# An antibody Fv against an enterococcal N-acetyltransferase

The starting design is an antibody Fv set against a helix and the neighbouring loops of an N-acetyltransferase from Enterococcus.

Target sequence: MIRTARVEDAETINKLNKEELGYEMPLSETTKQLKYILAQPEIYVIDVYEEEGTRKVLGYVHAQKYATLLSPTLFNILALAVSSKAQHQGIGRRLMESVEKQGKERGYFGVRLNSGEHRNEAHRFYERIGYHSTKWQKQFQKRFSK

Starting design: VH: QVQLQESGPGLVKPSETLSLTCTVSGFSVSDYSWHWVRQAPGKGLEWLGVIFSRGITVYNTPFTSRLTISVDTSKNQFSLKLSSVTAADTAVYYCARMWNGYFDHWGQGTLVTVSS VL: EIVLTQSPDFQSVTPKEKVTITCRASQSVGMWLHWYQQKPDQSPKLLIKHASKLESGIPSRFSGSGSGTDFTLTINSLEAEDAATYYCQQGQSELVTFGQGTKLEIK

This is the structural model for those sequences.
Amino acid sequence: MIRTARVEDAETINKLNKEELGYEMPLSETTKQLKYILAQPEIYVIDVYEEEGTRKVLGYVHAQKYATLLSPTLFNILALAVSSKAQHQGIGRRLMESVEKQGKERGYFGVRLNSGEHRNEAHRFYERIGYHSTKWQKQFQKRFSK
Amino acid sequence: QVQLQESGPGLVKPSETLSLTCTVSGFSVSDYSWHWVRQAPGKGLEWLGVIFSRGITVYNTPFTSRLTISVDTSKNQFSLKLSSVTAADTAVYYCARMWNGYFDHWGQGTLVTVSS
Amino acid sequence: EIVLTQSPDFQSVTPKEKVTITCRASQSVGMWLHWYQQKPDQSPKLLIKHASKLESGIPSRFSGSGSGTDFTLTINSLEAEDAATYYCQQGQSELVTFGQGTKLEIK
């Protein structure tokens, strides 16, 4: 079952981020960000897959309204994580379909994302569900001093 | 076969609340976004607002203080309430479904007259 | 708000003529511009979606073209039953607007 995330999902989301995506953040900061995201449902979609029998959260998707001067409005996927213990059950596809359906409801042009260069399994997954790779991009970052 | 049908009072007094319901058949009201559009006599189409499947509402700017759109999943219906009506709110009111930016299904419309 | 301006507001037409109606958007809507036909005392009926895609069941004498800000609805060889009011509409970013309408009447 797919539902909107709740603040109580923060611990599971934090664990999925570490174990499946390789990103580590203190649980307190994940919770703070989740509260901020949930307060802005016109901008963000954040959905979880909850297994019906166990009520365990086995995956999540996080998307943002991608309003730009370069294209009509899209959803941009910020994260998609599915527990490796629950893969091969179509959970990732269902989570992506939830974002796609909401984009169609809102009249958005489509759904777009970036995926890391070395994430070959993820690339095959997106292609399998109908996404097309269009270009390569370099990521640049500048952190500001404390 | 998707069908939408508006219902509600055809006459509303000035300053009162206009209340309409759209009954949906053929689809679950929880699965789509639902819109209200109106048309004053002899005038064009005017979009009022939408409720999305997750319950988020967006209203056209002139109506943000007066308009409420809601869903009743148990009756497979969605509703419009427009408060503080005047003669300018006399119109045919349509419910409609949007998909991919266009309206693919419309109700037949119901005339609401605001008269003192 | 994206304003849609149609031209003409009104046109008296003869059967078999080619009729052209335009819609200009105040800012780009890409290809996300749609056309409706409305006959007296009826609900609007979708004709053209996404600028140029004909809706199922609509006669092939109707066509649409354009992108960005300038769009055209064309009726090749007008039929008497095409007397109606025509509206353009956009809804690409949650907010919906309609053009003011173009009324076609038979001479």
């Amino acid at each position: 079952m797919i539902r909107t995330a709740r603040v109580e999902d923060a611990e599971t989301i934090n664990k999925l981020n570490k174990e499946e995506l390789g990103y580590e953040m203190p649980l307190s900061e994940t919770t703070k960000q989740l509260k901020y995201i949930l307060a802005q449902p016109e901008i963000y979609v954040i959905d979880v897959y909850e297994e019906e029998g166990t009520r365990k959260v086995l995956g999540y998707v996080h998307a943002q309204k991608y309003a730009t001067l370069l294209s009509p409005t899209l959803f941009n996927i910020l994260a998609l994580a599915v527990s490796s213990k629950a893969q091969h059950q179509g959970i990732g596809r269902r989570l992506m379909e939830s974002v796609e359906k909401q984009g169609k409801e809102r009249g958005y042009f489509g759904v777009r994302l970036n995926s890391g260069e070395h994430r070959n399994e993820a690339h095959r997954f997106y292609e399998r569900i109908g996404y097309h790779s269009t270009k390569w991009q370099k990521q640049f970052q500048k952190r500001f001093s404390k | 076969q998707v069908q939408l049908q508006e219902s509600g009072p055809g006459l509303v007094k000035p300053s009162e609340t206009l209340s309409l319901t759209c009954t949906v058949s053929g689809f679950s009201v929880s699965d789509y976004s639902w819109h209200w559009v109106r048309q004053a006599p002899g005038k064009g189409l005017e979009w009022l607002g939408v409720i999305f499947s997750r319950g988020i509402t967006v209203y056209n700017t002139p109506f943000t203080s007066r308009l409420t759109i809601s869903v009743d999943t148990s009756k497979n219906q969605f509703s419009l309430k427009l408060s503080s009506v005047t003669a300018a709110d006399t119109a045919v009111y349509y419910c409609a479904r949007m998909w991919n930016g266009y309206f693919d299904h419309w109700g037949q419309g119901t005339l609401v007259t605001v008269s003192s | 708000e994206i304003v849609l301006t149609q031209s003409p507001d009104f046109q008296s037409v003869t059967p078999k003529e080619k009729v052209t109606i335009t819609c200009r958007a105040s800012q780009s809507v890409g290809m996300w511009l749609h056309w409706y036909q409305q006959k007296p005392d009826q609900s609007p009926k979708l004709l053209i979606k996404h600028a140029s895609k004909l809706e199922s069941g609509i006669p092939s004498r109707f066509s649409g073209s354009g992108s960005g800000t300038d769009f055209t609805l064309t009726i090749n060889s007008l039929e008497a039953e095409d007397a109606a009011t025509y509206y353009c509409q956009q809804g690409q970013s949650e907010l919906v607007t309609f053009g003011q309408g173009t009324k076609l009447e038979i001479k």

All structures and binding effects described here, however plausible, are computed and not measured. Numbering runs sequentially along each chain and follows no antibody scheme.

VH covers the helix, where its Ser33, Phe52, Ser53 and Trp99 gather around target Glu105. VH Arg54 reaches toward target Asp47, VH Ile56 rests on target Pro41, and VH Asn100 pairs its backbone with that of target Lys104. Beyond the helix, VL Trp32 lies on target Gly107, Tyr108 and Phe109, while VL Glu94 forms salt bridges with target Lys65 and Arg106.

## CDR-H2 between helix and strands

The first design carries VH R54N. The original arginine forms a salt bridge with target Asp47, hydrogen-bonds to Thr4 and Ser98, and lies against Gln102. It would seem that R54N leaves predicted affinity for the target far lower. No reliable pose emerges, so the new contacts are unknown. Asparagine is short and neutral, and presumably can neither span the site nor balance the aspartate's charge.

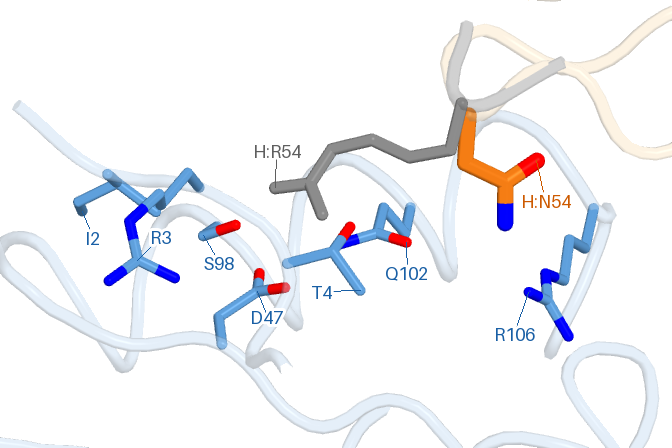
VH R54N overlaid on the starting pose near target Thr4, Asp47, Ser98 and Gln102, with the old side chain gray, the new one orange and target residues blue. Throughout, dashed lines are the polar contacts of just the one model drawn; a bond that most other predictions lack is treated as absent in the text.

VH R54G replaces the same arginine, the partner of target Asp47, with glycine. In this variant, the modelled interaction with the target is greatly weakened, and the starting design remains the working design. The Fv's placement is again uncertain. Since having no side chain also fares poorly, the likely cause in both cases is the missing arginine.

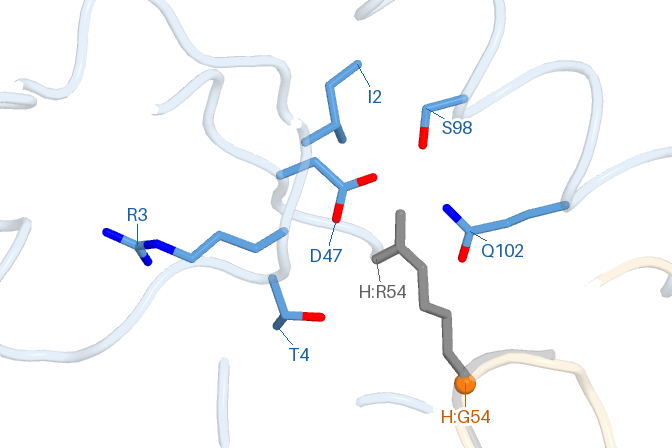
VH R54G overlaid on the starting pose near target Thr4, Asp47, Ser98 and Gln102.

## CDR-L1 and CDR-H1

VL G30F puts an aromatic ring where glycine makes no lasting contact with the target. This edit seems to help predicted binding, and it enters the working design. The new phenylalanine lies against target Ser71 and Pro72. Proline offers a good nonpolar face for an aromatic ring, so the gain probably comes from newly buried surface.

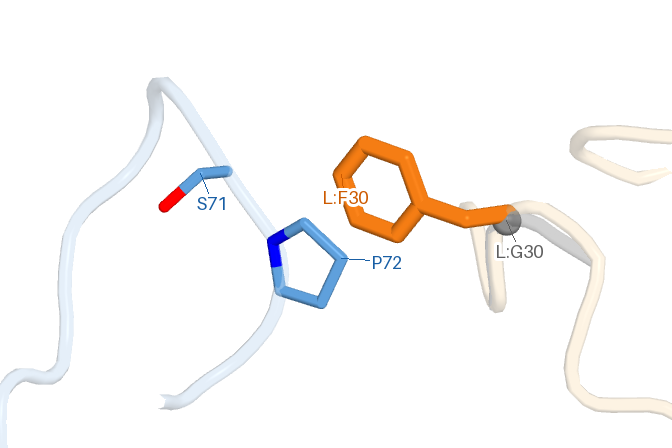
VL G30F beside target Ser71 and Pro72.

VH D31E lengthens an acidic residue whose backbone hydrogen-bonds to target Lys101. When you put D31E into the binder, computed affinity holds about level, and the working design keeps aspartate. Glutamate makes the same bond, as might be expected of a contact that does not use the side chain.

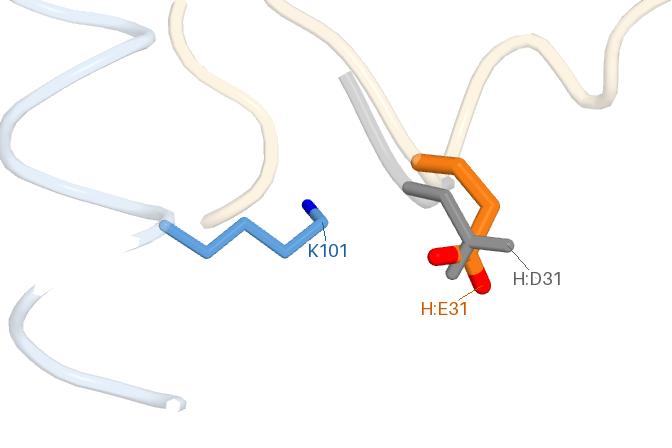
VH D31E beside target Lys101.

VH S33Q enlarges a serine that sits against target Glu105 and hydrogen-bonds to its backbone. It would seem that S33Q leaves expected affinity much lower, so serine stays. The variant has no dependable pose. Glutamine may be too long for a place so close to the target's main chain.

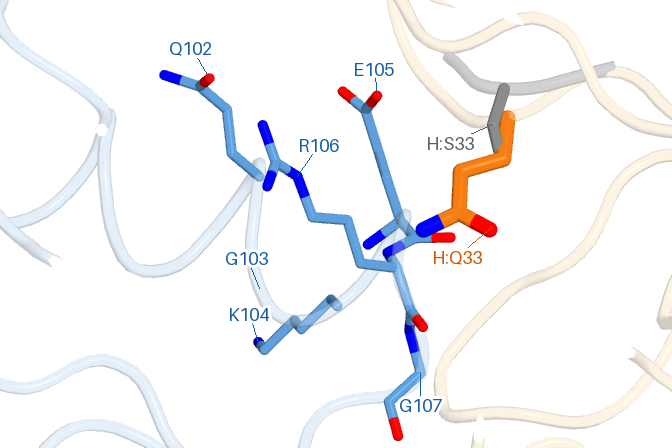
VH S33Q overlaid on the working design's pose near target Gln102 through Gly107.

## VL against the target's loops

The next design combines VL W32V+S93G. In the working design, the tryptophan rests on target Gly107 and Phe109, while the serine hydrogen-bonds to target Lys65 and Thr73 and leans on the latter. In this variant, the predicted interaction is strengthened, and both edits are carried forward.

VL Val32 now meets target Pro72, VL Met31 takes up contact with target Phe109, and VL Gly93 only grazes the surface. VL Glu94 loses its backbone bond to target Arg106. Smaller residues may let the loops settle differently, but the contacts do not clearly explain the gain, and neither edit can be credited alone.

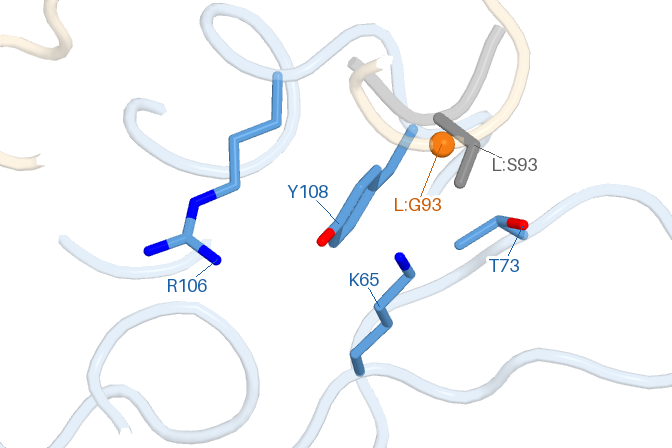
VL S93G near target Lys65, Thr73, Arg106 and Tyr108.

VL F30Q substitutes a polar amide for the ring, which by now covers target Leu70, Ser71 and Pro72. The edit seems to hurt modelled binding badly and is set aside. Glutamine retains only the Pro72 contact, and VL Met31 leaves target Phe109. This patch appears to prefer a broad nonpolar partner, which may also steady the neighbouring methionine.

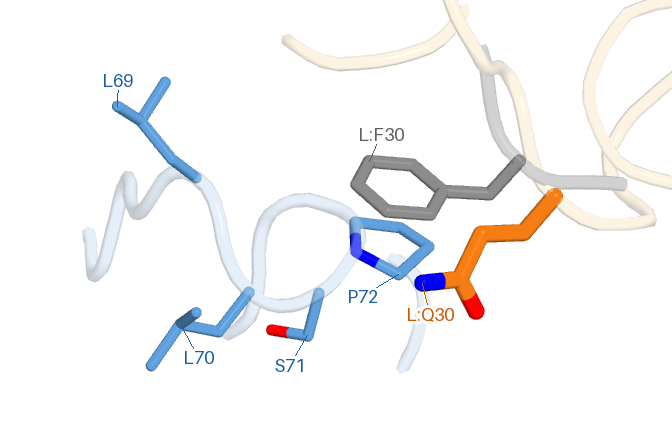
VL F30Q beside target Leu69, Leu70, Ser71 and Pro72.

## Around the end of the helix

VH S33D + VL Q92F changes both the serine bonded to the backbone of target Glu105 and a glutamine that merely brushes target Pro72 and Thr73. When you put this pair into the binder, predicted affinity falls steeply, and neither edit is kept. There is no trustworthy pose to inspect. An aspartate beside Glu105 could be repelled, although the phenylalanine may share the blame.

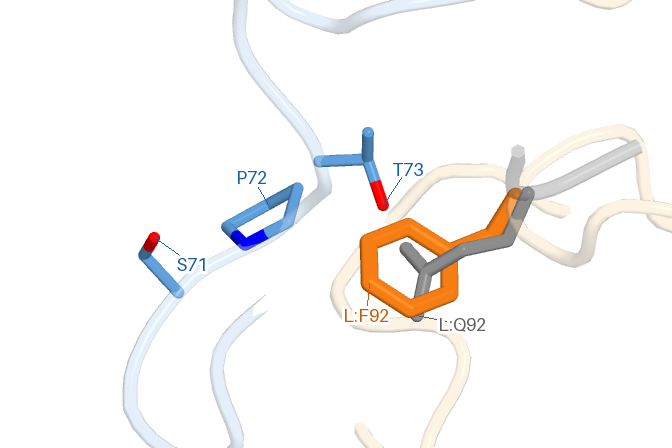
VL Q92F overlaid on the working design's pose near target Ser71, Pro72 and Thr73.

VH S33N gives the same serine's place against target Glu105 to asparagine. It would seem that S33N leaves computed affinity far lower, and the working design is unchanged. Asparagine still touches Glu105 but lacks the hydrogen bond. VH Tyr32 comes against that glutamate, while VH Ser53 loses its backbone bond to it and VH Arg54 slips off target Gln102. Every replacement tried here is larger than serine, which suggests a tight space where added bulk disturbs the neighbours.

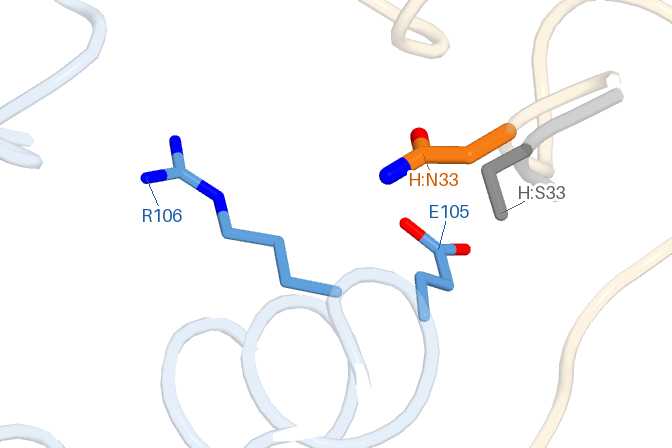
VH S33N beside target Glu105 and Arg106.

VH M98R alters a CDR-H3 methionine that scarcely reaches target Glu105 and Gly107. In the M98R variant, the modelled interaction is strengthened, and this becomes the working design. The arginine hydrogen-bonds to the backbone of target Arg106. Main-chain bonds also form between VL Gly93 and target Gly107, and between VL Glu94 and target Arg106. The C-terminal end of a helix exposes carbonyl oxygens, so a positively charged donor probably suits this spot and may help seat CDR-L3.

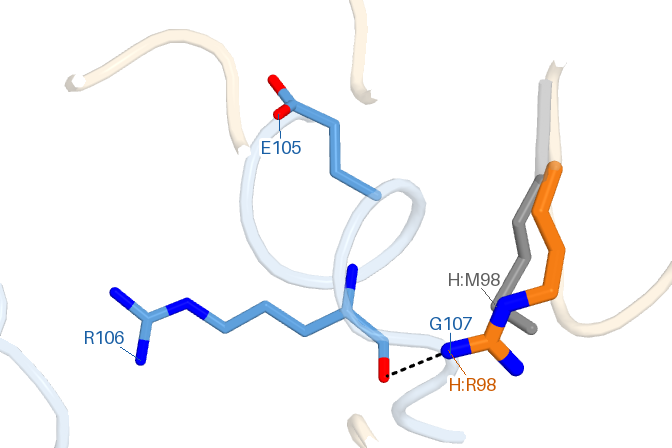
VH M98R near target Glu105, Arg106 and Gly107.

VH Y32N removes a ring in only glancing contact with target Lys101 and Glu105. This edit seems not to matter for predicted binding, and tyrosine is retained. Asparagine just skims Glu105, so neither side chain appears to contribute much.

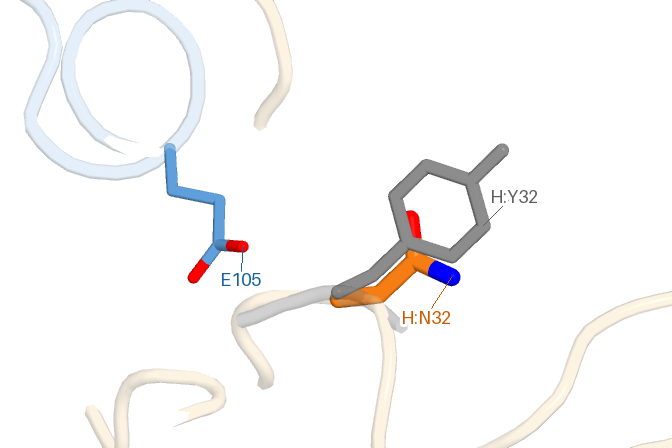
VH Y32N near target Glu105.

## CDR-H2 and the VL loops

VH R54T + VL F30Y replaces the arginine paired with target Asp47 and adds a hydroxyl to the ring on target Leu70, Ser71 and Pro72. When you put both into the binder, expected affinity falls sharply, so the working design stands.

Threonine keeps only a faint contact with target Gln102. Tyrosine lies on target Ser71 and Pro72 and bonds to the Ser71 backbone but gives up Leu70, while VH Ser53 gains a hydrogen bond to target Lys101. Given the single edits at VH position 54, losing arginine is the likeliest cause, and the tyrosine's own effect remains unknown.

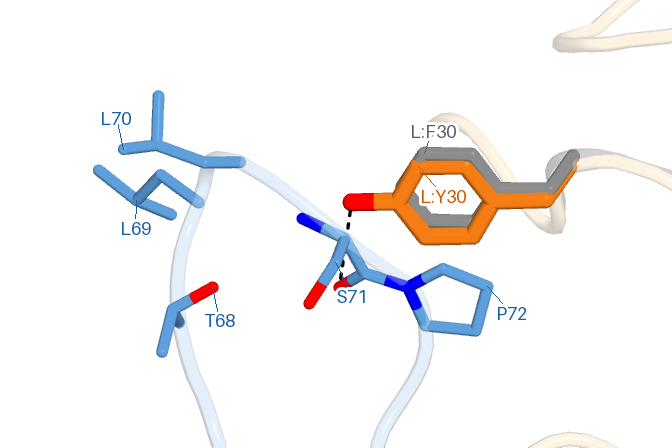
VL F30Y beside target Thr68 through Pro72.

VH F52M+R54F exchanges the ring lying on target Glu105 and Arg106 for methionine, and the arginine that binds target Thr4, Asp47 and Ser98 for phenylalanine. It would seem that the pair leaves predicted affinity much lower, and it is not adopted. No well-defined pose results. Phenylalanine supplies bulk without charge or hydrogen-bond donors, which could account for the loss, though the methionine's part cannot be separated.

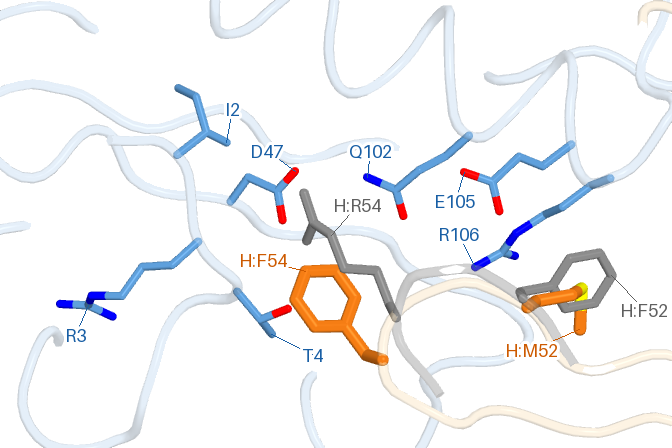
VH F52M+R54F overlaid on the working design's pose near target Thr4, Asp47, Gln102, Glu105 and Arg106.

VH S53R + VL G93D places charges at a serine that hydrogen-bonds to target Glu105 and a glycine whose backbone pairs with target Gly107. In this variant, the computed interaction is weakened, and both edits are left out.

New salt bridges do form, from VH Arg53 to target Glu105 and from VL Asp93 to target Lys65, along with some extra packing. However, the arginine sits near the like charge of target Lys101, the Gly107 bond disappears, and VH Arg54 no longer rests on target Gln102. Together these costs may outweigh the new ion pairs.

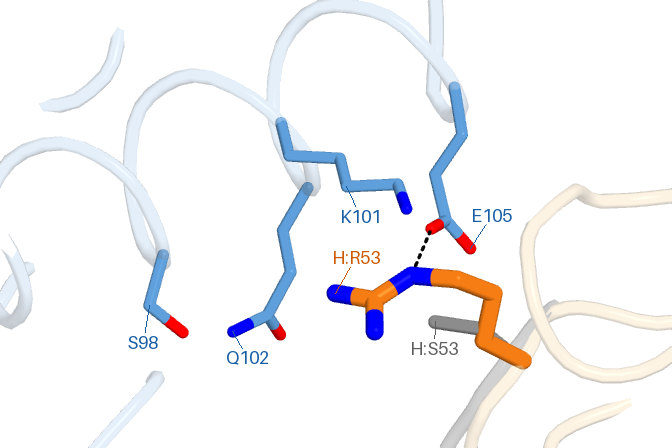
VH S53R near target Ser98, Lys101, Gln102 and Glu105.

## The whole interface

The best design overall carries VH M98R and VL G30F+W32V+S93G, and is predicted to bind far better than the start.

Final design: VH: QVQLQESGPGLVKPSETLSLTCTVSGFSVSDYSWHWVRQAPGKGLEWLGVIFSRGITVYNTPFTSRLTISVDTSKNQFSLKLSSVTAADTAVYYCARRWNGYFDHWGQGTLVTVSS VL: EIVLTQSPDFQSVTPKEKVTITCRASQSVFMVLHWYQQKPDQSPKLLIKHASKLESGIPSRFSGSGSGTDFTLTINSLEAEDAATYYCQQGQGELVTFGQGTKLEIK

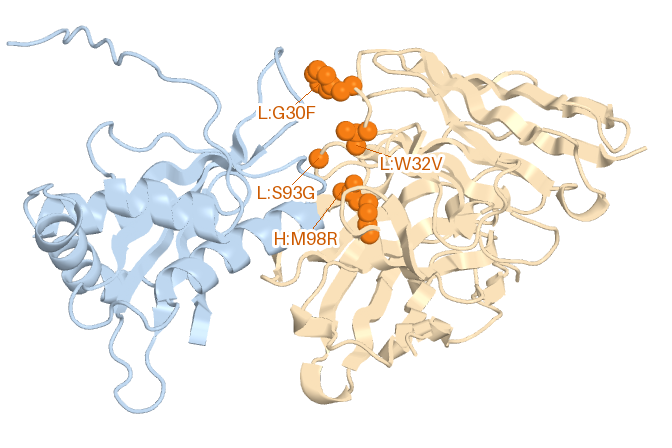
The final complex, with the target pale blue, the binder pale orange and the side chains that differ from the start as orange spheres.

On VH, the predictions favor arginine at position 54, where a long, positive side chain reaches target Thr4, Asp47 and Ser98, and at position 98, facing the backbone of target Arg106. Around target Glu105 they favor small hydroxyl side chains, clearly at VH 33 and more tentatively at VH 53, with VH Phe52 and Trp99 supplying aromatic packing. VH 31 and 32 tolerate the edits tried.

On VL, they favor phenylalanine at position 30 against target Leu70 to Pro72, and the smaller valine and glycine, taken together, at 32 and 93. In that arrangement VL Met31 covers target Phe109 and VL Glu94 pairs with target Lys65.

The predictions argue against replacing VH Arg54, enlarging VH Ser33 or trading the ring at VL 30 for a polar amide. They also suggest caution with new salt bridges that bring like charges together or cost a backbone hydrogen bond.